# Fitting an antibody Fv to an Hpt domain-containing protein

The target, an Hpt domain-containing protein from a Vulcanimicrobiota bacterium: MQSFDREKALKTFGSADVLREAGAVYLAEAEGMFGQLRQAAETRDFEALREKAHWIKGGMVYLHATPAAETARAIEQAAKDGEESTLDPLVEQLGQQMAALGRALSQEVAR

The starting Fv: VH: EVKLLESGPGLVAPSESLSITCTISGFSLSLMGTSWIRQPPGKGLEWLGVIFASGTTFFNSLFKSRLSITRDNSKSQVFLEMDSLQTDDTAMYYCAKLEFLRMKFYWGQGTSVTVSS VL: EIVMTQSPKFMSTSIGDRVNITCKATQNVDPGVTWYQQKPGQSPQALIFLASDRATGVPARFTGSGSGTDFTLTINNVKSEDLADYFCLQDDQSPLTFGSGTKLEIK

Here is the predicted structure of the unmutated complex.
Amino acid sequence: MQSFDREKALKTFGSADVLREAGAVYLAEAEGMFGQLRQAAETRDFEALREKAHWIKGGMVYLHATPAAETARAIEQAAKDGEESTLDPLVEQLGQQMAALGRALSQEVAR
Amino acid sequence: EVKLLESGPGLVAPSESLSITCTISGFSLSLMGTSWIRQPPGKGLEWLGVIFASGTTFFNSLFKSRLSITRDNSKSQVFLEMDSLQTDDTAMYYCAKLEFLRMKFYWGQGTSVTVSS
Amino acid sequence: EIVMTQSPKFMSTSIGDRVNITCKATQNVDPGVTWYQQKPGQSPQALIFLASDRATGVPARFTGSGSGTDFTLTINNVKSEDLADYFCLQDDQSPLTFGSGTKLEIK
């Protein structure tokens, strides 16, 4: 299973050079993005959780990282609904998916 | 905080060239590409082109023959050059950067360019 | 490159009305459509990202919809402050391309 669709990402960014630049941005920002989401989830700050999930979802869509984008959407919806029962598993799943994406994009940056 | 400021000549005679500087202050790794966008009076936005950190450029095909986009990283500046201006090139000219992970353009305030005799 | 055909070019409406502005892409760009609002004398501001996701601080009366090649910005219960130009942008594929714009006037 691919963490992102590289062929679609190449269309979005226009060239491999620009995709590597996007990958470098992800690698620089991803830990902070996820950390903010995790903290909002831990404190049950649903407004912040919704905002951080929305933010992460958008970036994943542009990278064509569908697994992480879907999980971020599910977290955003849980925050809107005040649904706590699925939240911790979803946050853990997103963390794993973002880490896998980071490994794939590290390979792209190294090309 | 990242800020963008356009600096241009204000008034240009027909058939002359336009040079506009975008000065970028502050820094964010999350911002990609510097786009040039213009808006003629009473009309819509026209995307002109973009330059990325790699030096890769893309141009709007309608303007490609007249445009050059370059940069000076030591000064944090991006330059738009446009040749053979006519009165319909009168517009507000903006530079903008995209924070793609947050999907938000950061726009400069724009600089007005009038092409008139 | 992808052409975004926006309509109408001009619309005159009354406070309280519902307004629909459409953009049609020459290729599937779903969901990479952003809607901008530009009030007189101001830089453009994003309203809707990814076809339907409202930007922070944007009132709920603005909604985005559509898929594939066809996208709509809806303004419910139009207010006087909605006097602006509105633009779609496809940001799915380089080069990025804007729609031609819609000027909204309030009677």

Numbering runs sequentially along each chain. Antibody residues are marked VH or VL, and unmarked residues are the target's.

The site was largely helical. CDR-H1 and CDR-H3 covered a nonpolar patch around F13, A22 and V25, with CDR-H3 continuing to W55 and Y62. CDR-H2 lay against V18 and E21, CDR-L2 against H54, K57 and Y62, and CDR-L3 against K11 and T12.

All structures and outcomes were computed rather than measured. Each mutant was compared with the template, the best design so far.

## 1. VL Q93->Y

The VL Q93->Y mutant was predicted to bind about as well as the template. Tyrosine packed on K11 as glutamine had. Neighbouring VL S94 lost its hydrogen bonds to K11 and T12, suggesting that these mattered little.

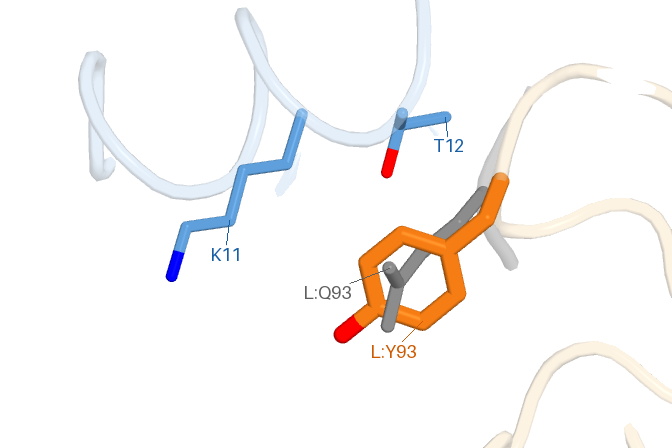
VL Q93->Y beside K11 and T12, with the old side chain gray, the new one orange and target residues blue. Each close-up shows one of several predicted models, with close polar atoms joined by dashes; the text goes by what most predictions agree on, which may be fewer bonds.

## 2. VH S54->H + VL D91->G

For VH S54->H + VL D91->G, the modelled interface was about as good as the template's. VH S54 had only grazed D17 and E21, and histidine found no steady partner. Glycine gave up VL D91's packing and hydrogen bond with Y62, so that polar contact seemed dispensable.

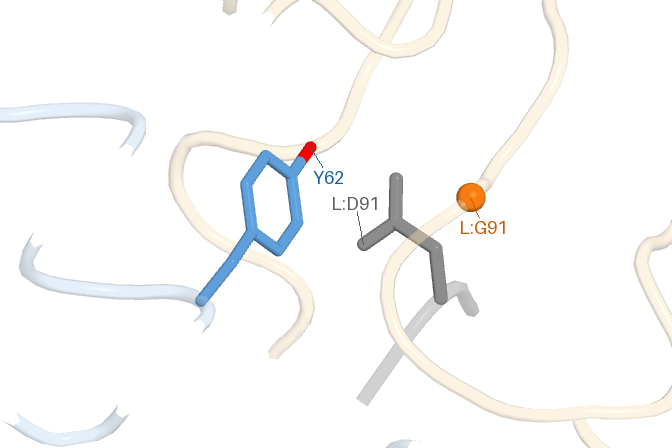
VL D91->G beside Y62.

## 3. VL S94->D

With VL S94->D in place, predicted binding fell sharply. Serine had hydrogen-bonded to the backbone of K11 and T12, but the mutant could not be placed confidently on the target. A carboxylate may have been repelled by backbone carbonyl oxygens, although this remained conjecture without a reliable structure.

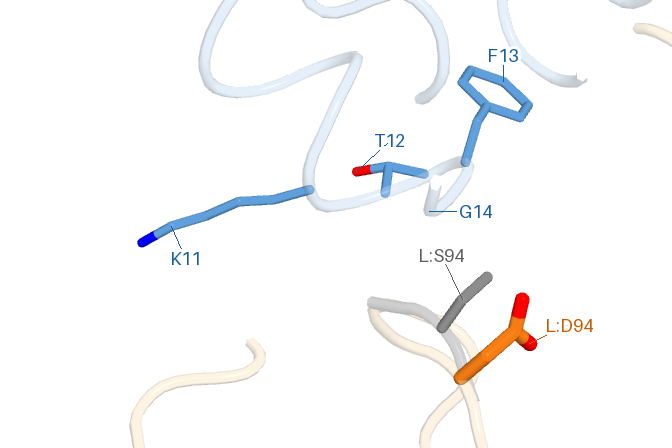
VL S94->D laid onto the template's pose, near K11, T12, F13 and G14.

## 4. VH M32->L + VL Q93->E

The VH M32->L + VL Q93->E mutant was expected to match the template. In CDR-H1, leucine kept methionine's packing on F13, E21 and A22 but missed V25, apparently an adequate nonpolar substitute. Glutamate only brushed K11 and T12, forming no salt bridge to replace glutamine's packing on K11.

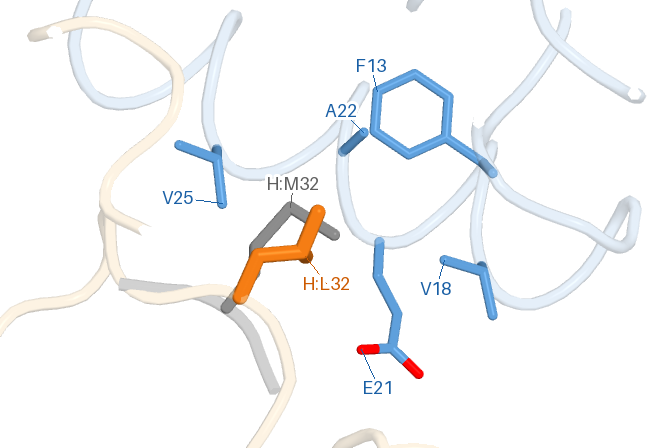
VH M32->L among F13, V18, E21, A22 and V25.

## 5. VH F100->R + VL S94->K

The computed interface for VH F100->R + VL S94->K was worse than the template's. Phenylalanine had packed on F13, A22, V25 and L63, whereas arginine packed only on Y62. Lysine lost serine's hydrogen bonds, and VH L101 shifted off E29 and M33. Vacating the nonpolar patch was a plausible cause, but the swaps were not tested separately.

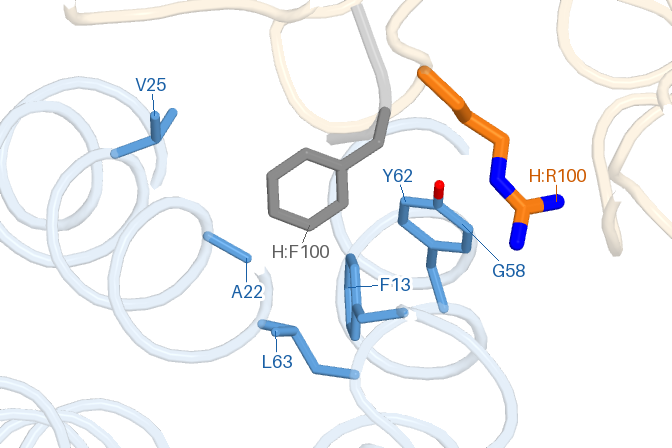
VH F100->R with F13, A22, V25, G58, Y62 and L63.

## 6. VH L98->F

With VH L98->F in place, predicted binding rose. This CDR-H3 leucine had made no steady target contact, while phenylalanine packed on Y62. The larger ring probably bridged a gap to the tyrosine. The mutant became the template.

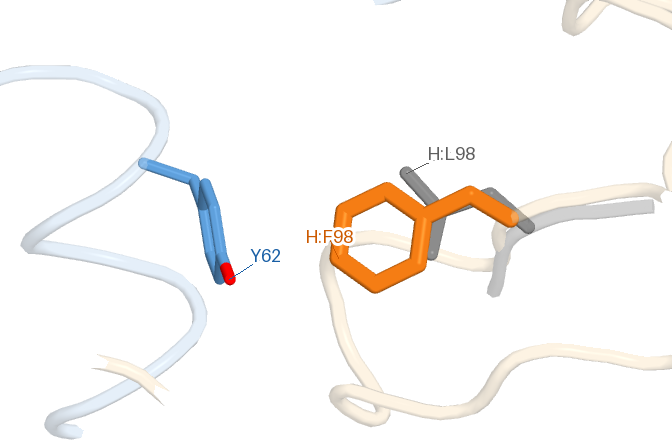
VH L98->F beside Y62.

## 7. VH F58->T

The VH F58->T mutant was predicted to bind about as tightly as the template. The CDR-H2 ring had rested on G14 in a target loop, and threonine lost that contact. This packing apparently contributed little.

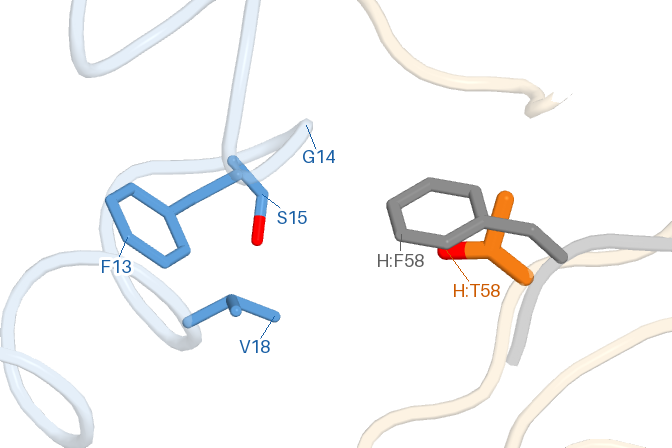
VH F58->T near F13, G14, S15 and V18.

## 8. VH F98->Y + VL S94->T

For VH F98->Y + VL S94->T, the modelled interface was roughly unchanged in quality. Tyrosine only skimmed Y62, and VH F100 also lost its packing there. Threonine restored hydrogen bonds to K11 and T12, which serine by then scarcely reached. Gains and losses may have cancelled.

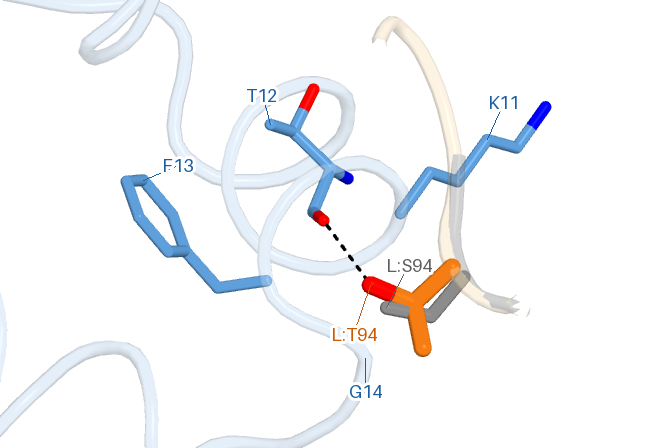
VL S94->T near K11, T12, F13 and G14.

## 9. VH L29->K

With VH L29->K in place, computed binding strengthened. The CDR-H1 leucine had grazed V25, whereas lysine packed on the target's E29. Opposite charges probably helped, though no salt bridge appeared. The gain came despite lost hydrogen bonds from VH S54 to E21 and VL D91 to Y62. The swap was kept.

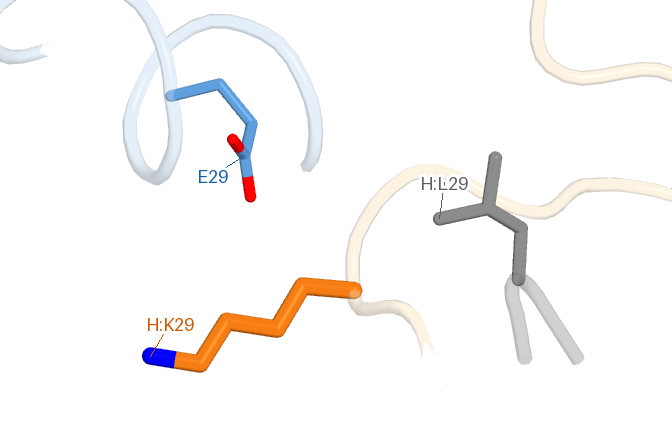
VH L29->K beside the target's E29, with the old binder laid onto the new pose.

## 10. VL R54->K + VL S94->M

The VL R54->K + VL S94->M mutant was expected to bind more tightly than the template. In CDR-L2, arginine had hardly met the target's H54, while the lysine residue made a backbone hydrogen bond to it. Methionine brushed K11, T12 and G14, where serine no longer held steady contact. Neither swap could be credited alone, and both were carried forward.

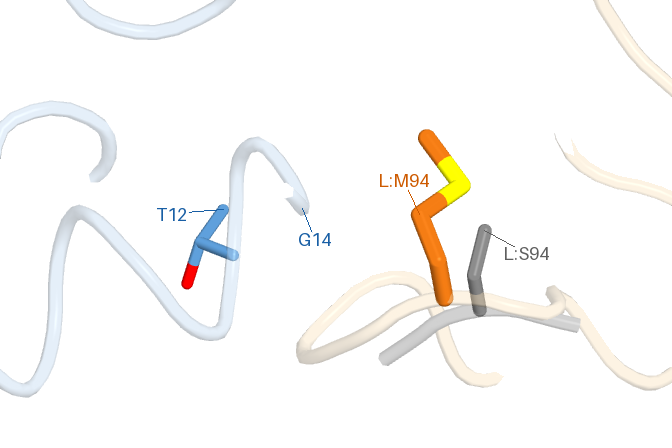
VL S94->M near T12 and G14.

## 11. VH M32->Y + VH L101->V

The predicted interface for VH M32->Y + VH L101->V was poorer than the template's. Tyrosine kept F13 and reached V18 but gave up methionine's packing on E21, A22 and V25. Valine retained V25, E29 and M33 while losing leucine's reach to Y26 and G59. The ring may have been too bulky, the valine too short, or both.

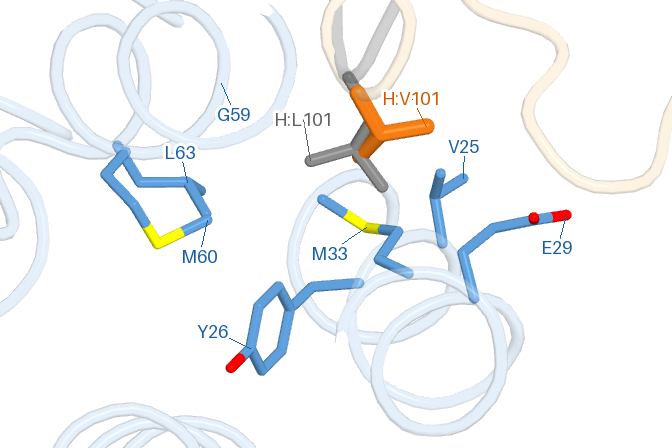
VH L101->V with V25, Y26, E29, M33, G59, M60 and L63.

## 12. VH R102->F + VH M103->Q

With VH R102->F + VH M103->Q in place, predicted binding rose. Phenylalanine traded arginine's salt bridge with E29 for packing on E29 and M33. Glutamine lost methionine's contacts with H54 and Y62, kept W55 and G58, and hydrogen-bonded to the W55 backbone. Meanwhile, VH K29 regained E29 and VL F49 packed on Y62. Added nonpolar cover and a well-placed amide plausibly outweighed the lost ion pair. Both swaps entered the template.

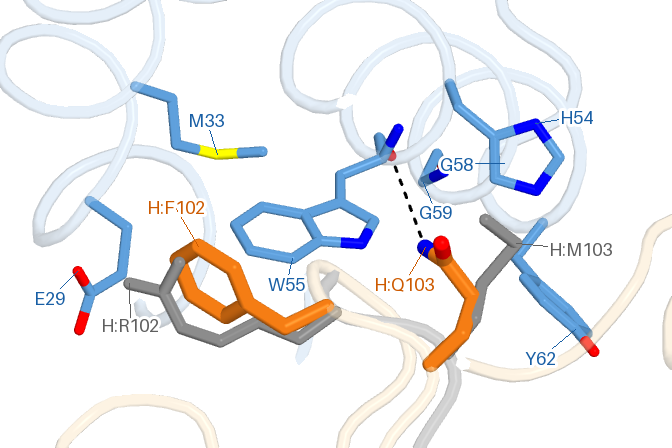
VH R102->F + VH M103->Q with E29, M33, H54, W55, G58, G59 and Y62.

## 13. VH F52->Y + VH Q103->M

The VH F52->Y + VH Q103->M mutant was predicted to bind less tightly than the template. Tyrosine kept phenylalanine's contact with V18 and added E21. Methionine recovered H54 and Y62 but could not preserve the hydrogen bond to W55, and the VH K29 and VL F49 contacts just gained disappeared. This hinted at glutamine's value, although the tyrosine could also have been responsible.

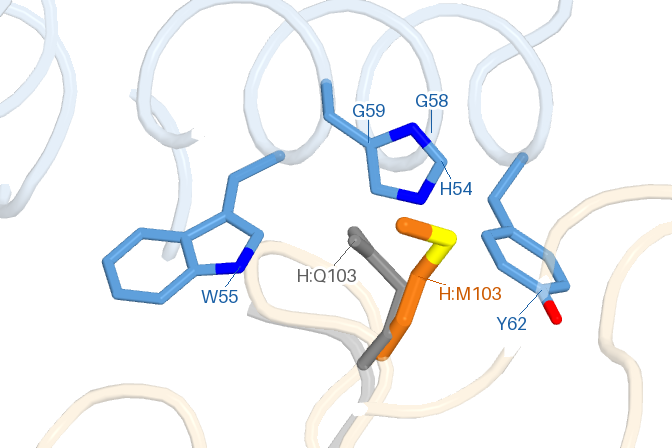
VH Q103->M with H54, W55, G58, G59 and Y62.

## 14. VH L31->I

For VH L31->I, the computed interface was about equal to the template's. This CDR-H1 leucine had only grazed V25, and isoleucine made no steady contact, so there was probably little to lose.

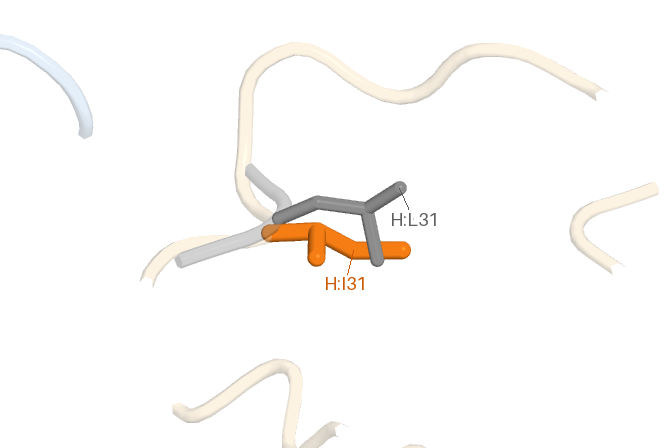
VH L31->I, with no target residue close enough to be drawn.

## 15. VH F58->L + VL T56->I

With VH F58->L + VL T56->I in place, predicted binding stayed about level. Leucine loosened the packing on G14, while isoleucine in CDR-L2 packed on W55, which threonine had only brushed. CDR-L3 also gained backbone hydrogen bonds to K11 and T12. These additions brought no clear net benefit.

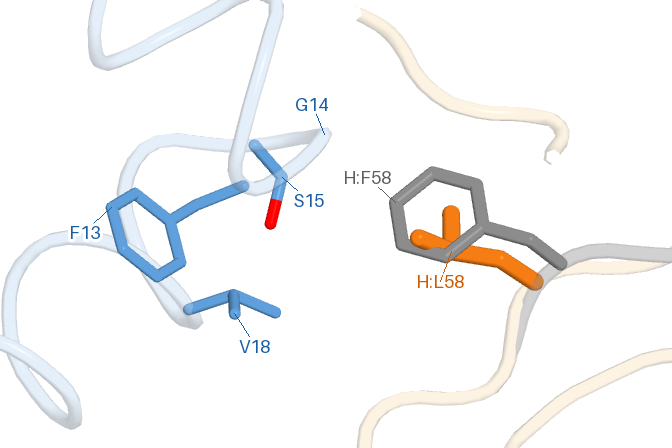
VH F58->L near F13, G14, S15 and V18.

## 16. VL D92->H

The VL D92->H mutant was expected to bind much like the template. Histidine kept aspartate's backbone hydrogen bond to T12 and added one between the two main chains. Reliance on backbone atoms probably explained why the side chain mattered little.

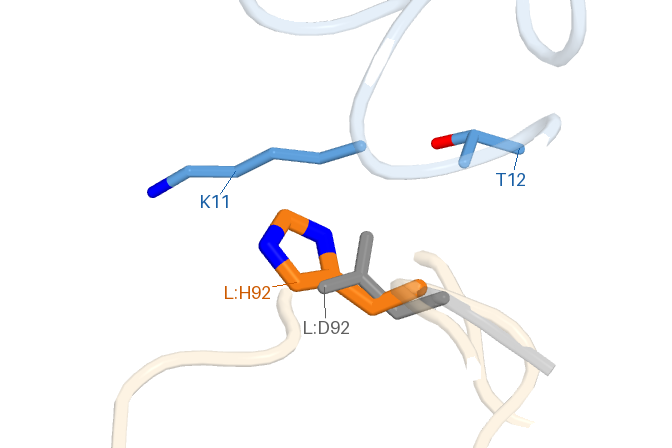
VL D92->H beside K11 and T12.

## What the target wants from a binder

The best design was mutant 12, carrying VH L29->K + VH L98->F + VH R102->F + VH M103->Q + VL R54->K + VL S94->M. It was predicted to bind far better than the start, with a confidently modelled interface.

Its sequence: VH: EVKLLESGPGLVAPSESLSITCTISGFSKSLMGTSWIRQPPGKGLEWLGVIFASGTTFFNSLFKSRLSITRDNSKSQVFLEMDSLQTDDTAMYYCAKFEFLFQKFYWGQGTSVTVSS VL: EIVMTQSPKFMSTSIGDRVNITCKATQNVDPGVTWYQQKPGQSPQALIFLASDKATGVPARFTGSGSGTDFTLTINNVKSEDLADYFCLQDDQMPLTFGSGTKLEIK

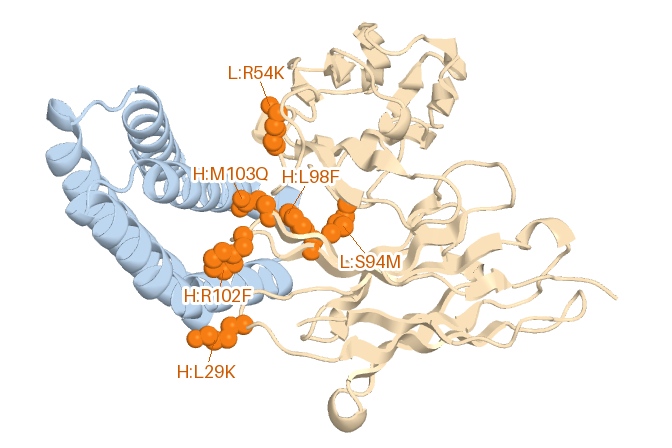
The final complex, with the target pale blue, the binder pale orange and side chains that differ from the start as orange spheres.

The predictions favored a largely nonpolar core centred on CDR-H3. VH F100 and VH M32 covered F13, A22 and V25, VH L101 reached Y26, M33 and G59, and VH F98 packed on Y62. Around this core they favored a lysine at VH 29 against E29 and, as a pair, an aromatic ring at VH 102 on M33 and an amide at VH 103 bonded to the W55 backbone. CDR-L2 added a salt bridge from VL D53 to K57, never tested by a swap, and a backbone hydrogen bond from VL K54 to H54.

VH 31, VH 58 and VL 91 to 93 tolerated the swaps tried, and extra hydrogen bonds near K11 and T12 offered little. The clearest thing to avoid was aspartate at VL 94. On the evidence of paired swaps, the predictions also disfavored arginine at VH 100, tyrosine at VH 32, valine at VH 101 and a return to methionine at VH 103.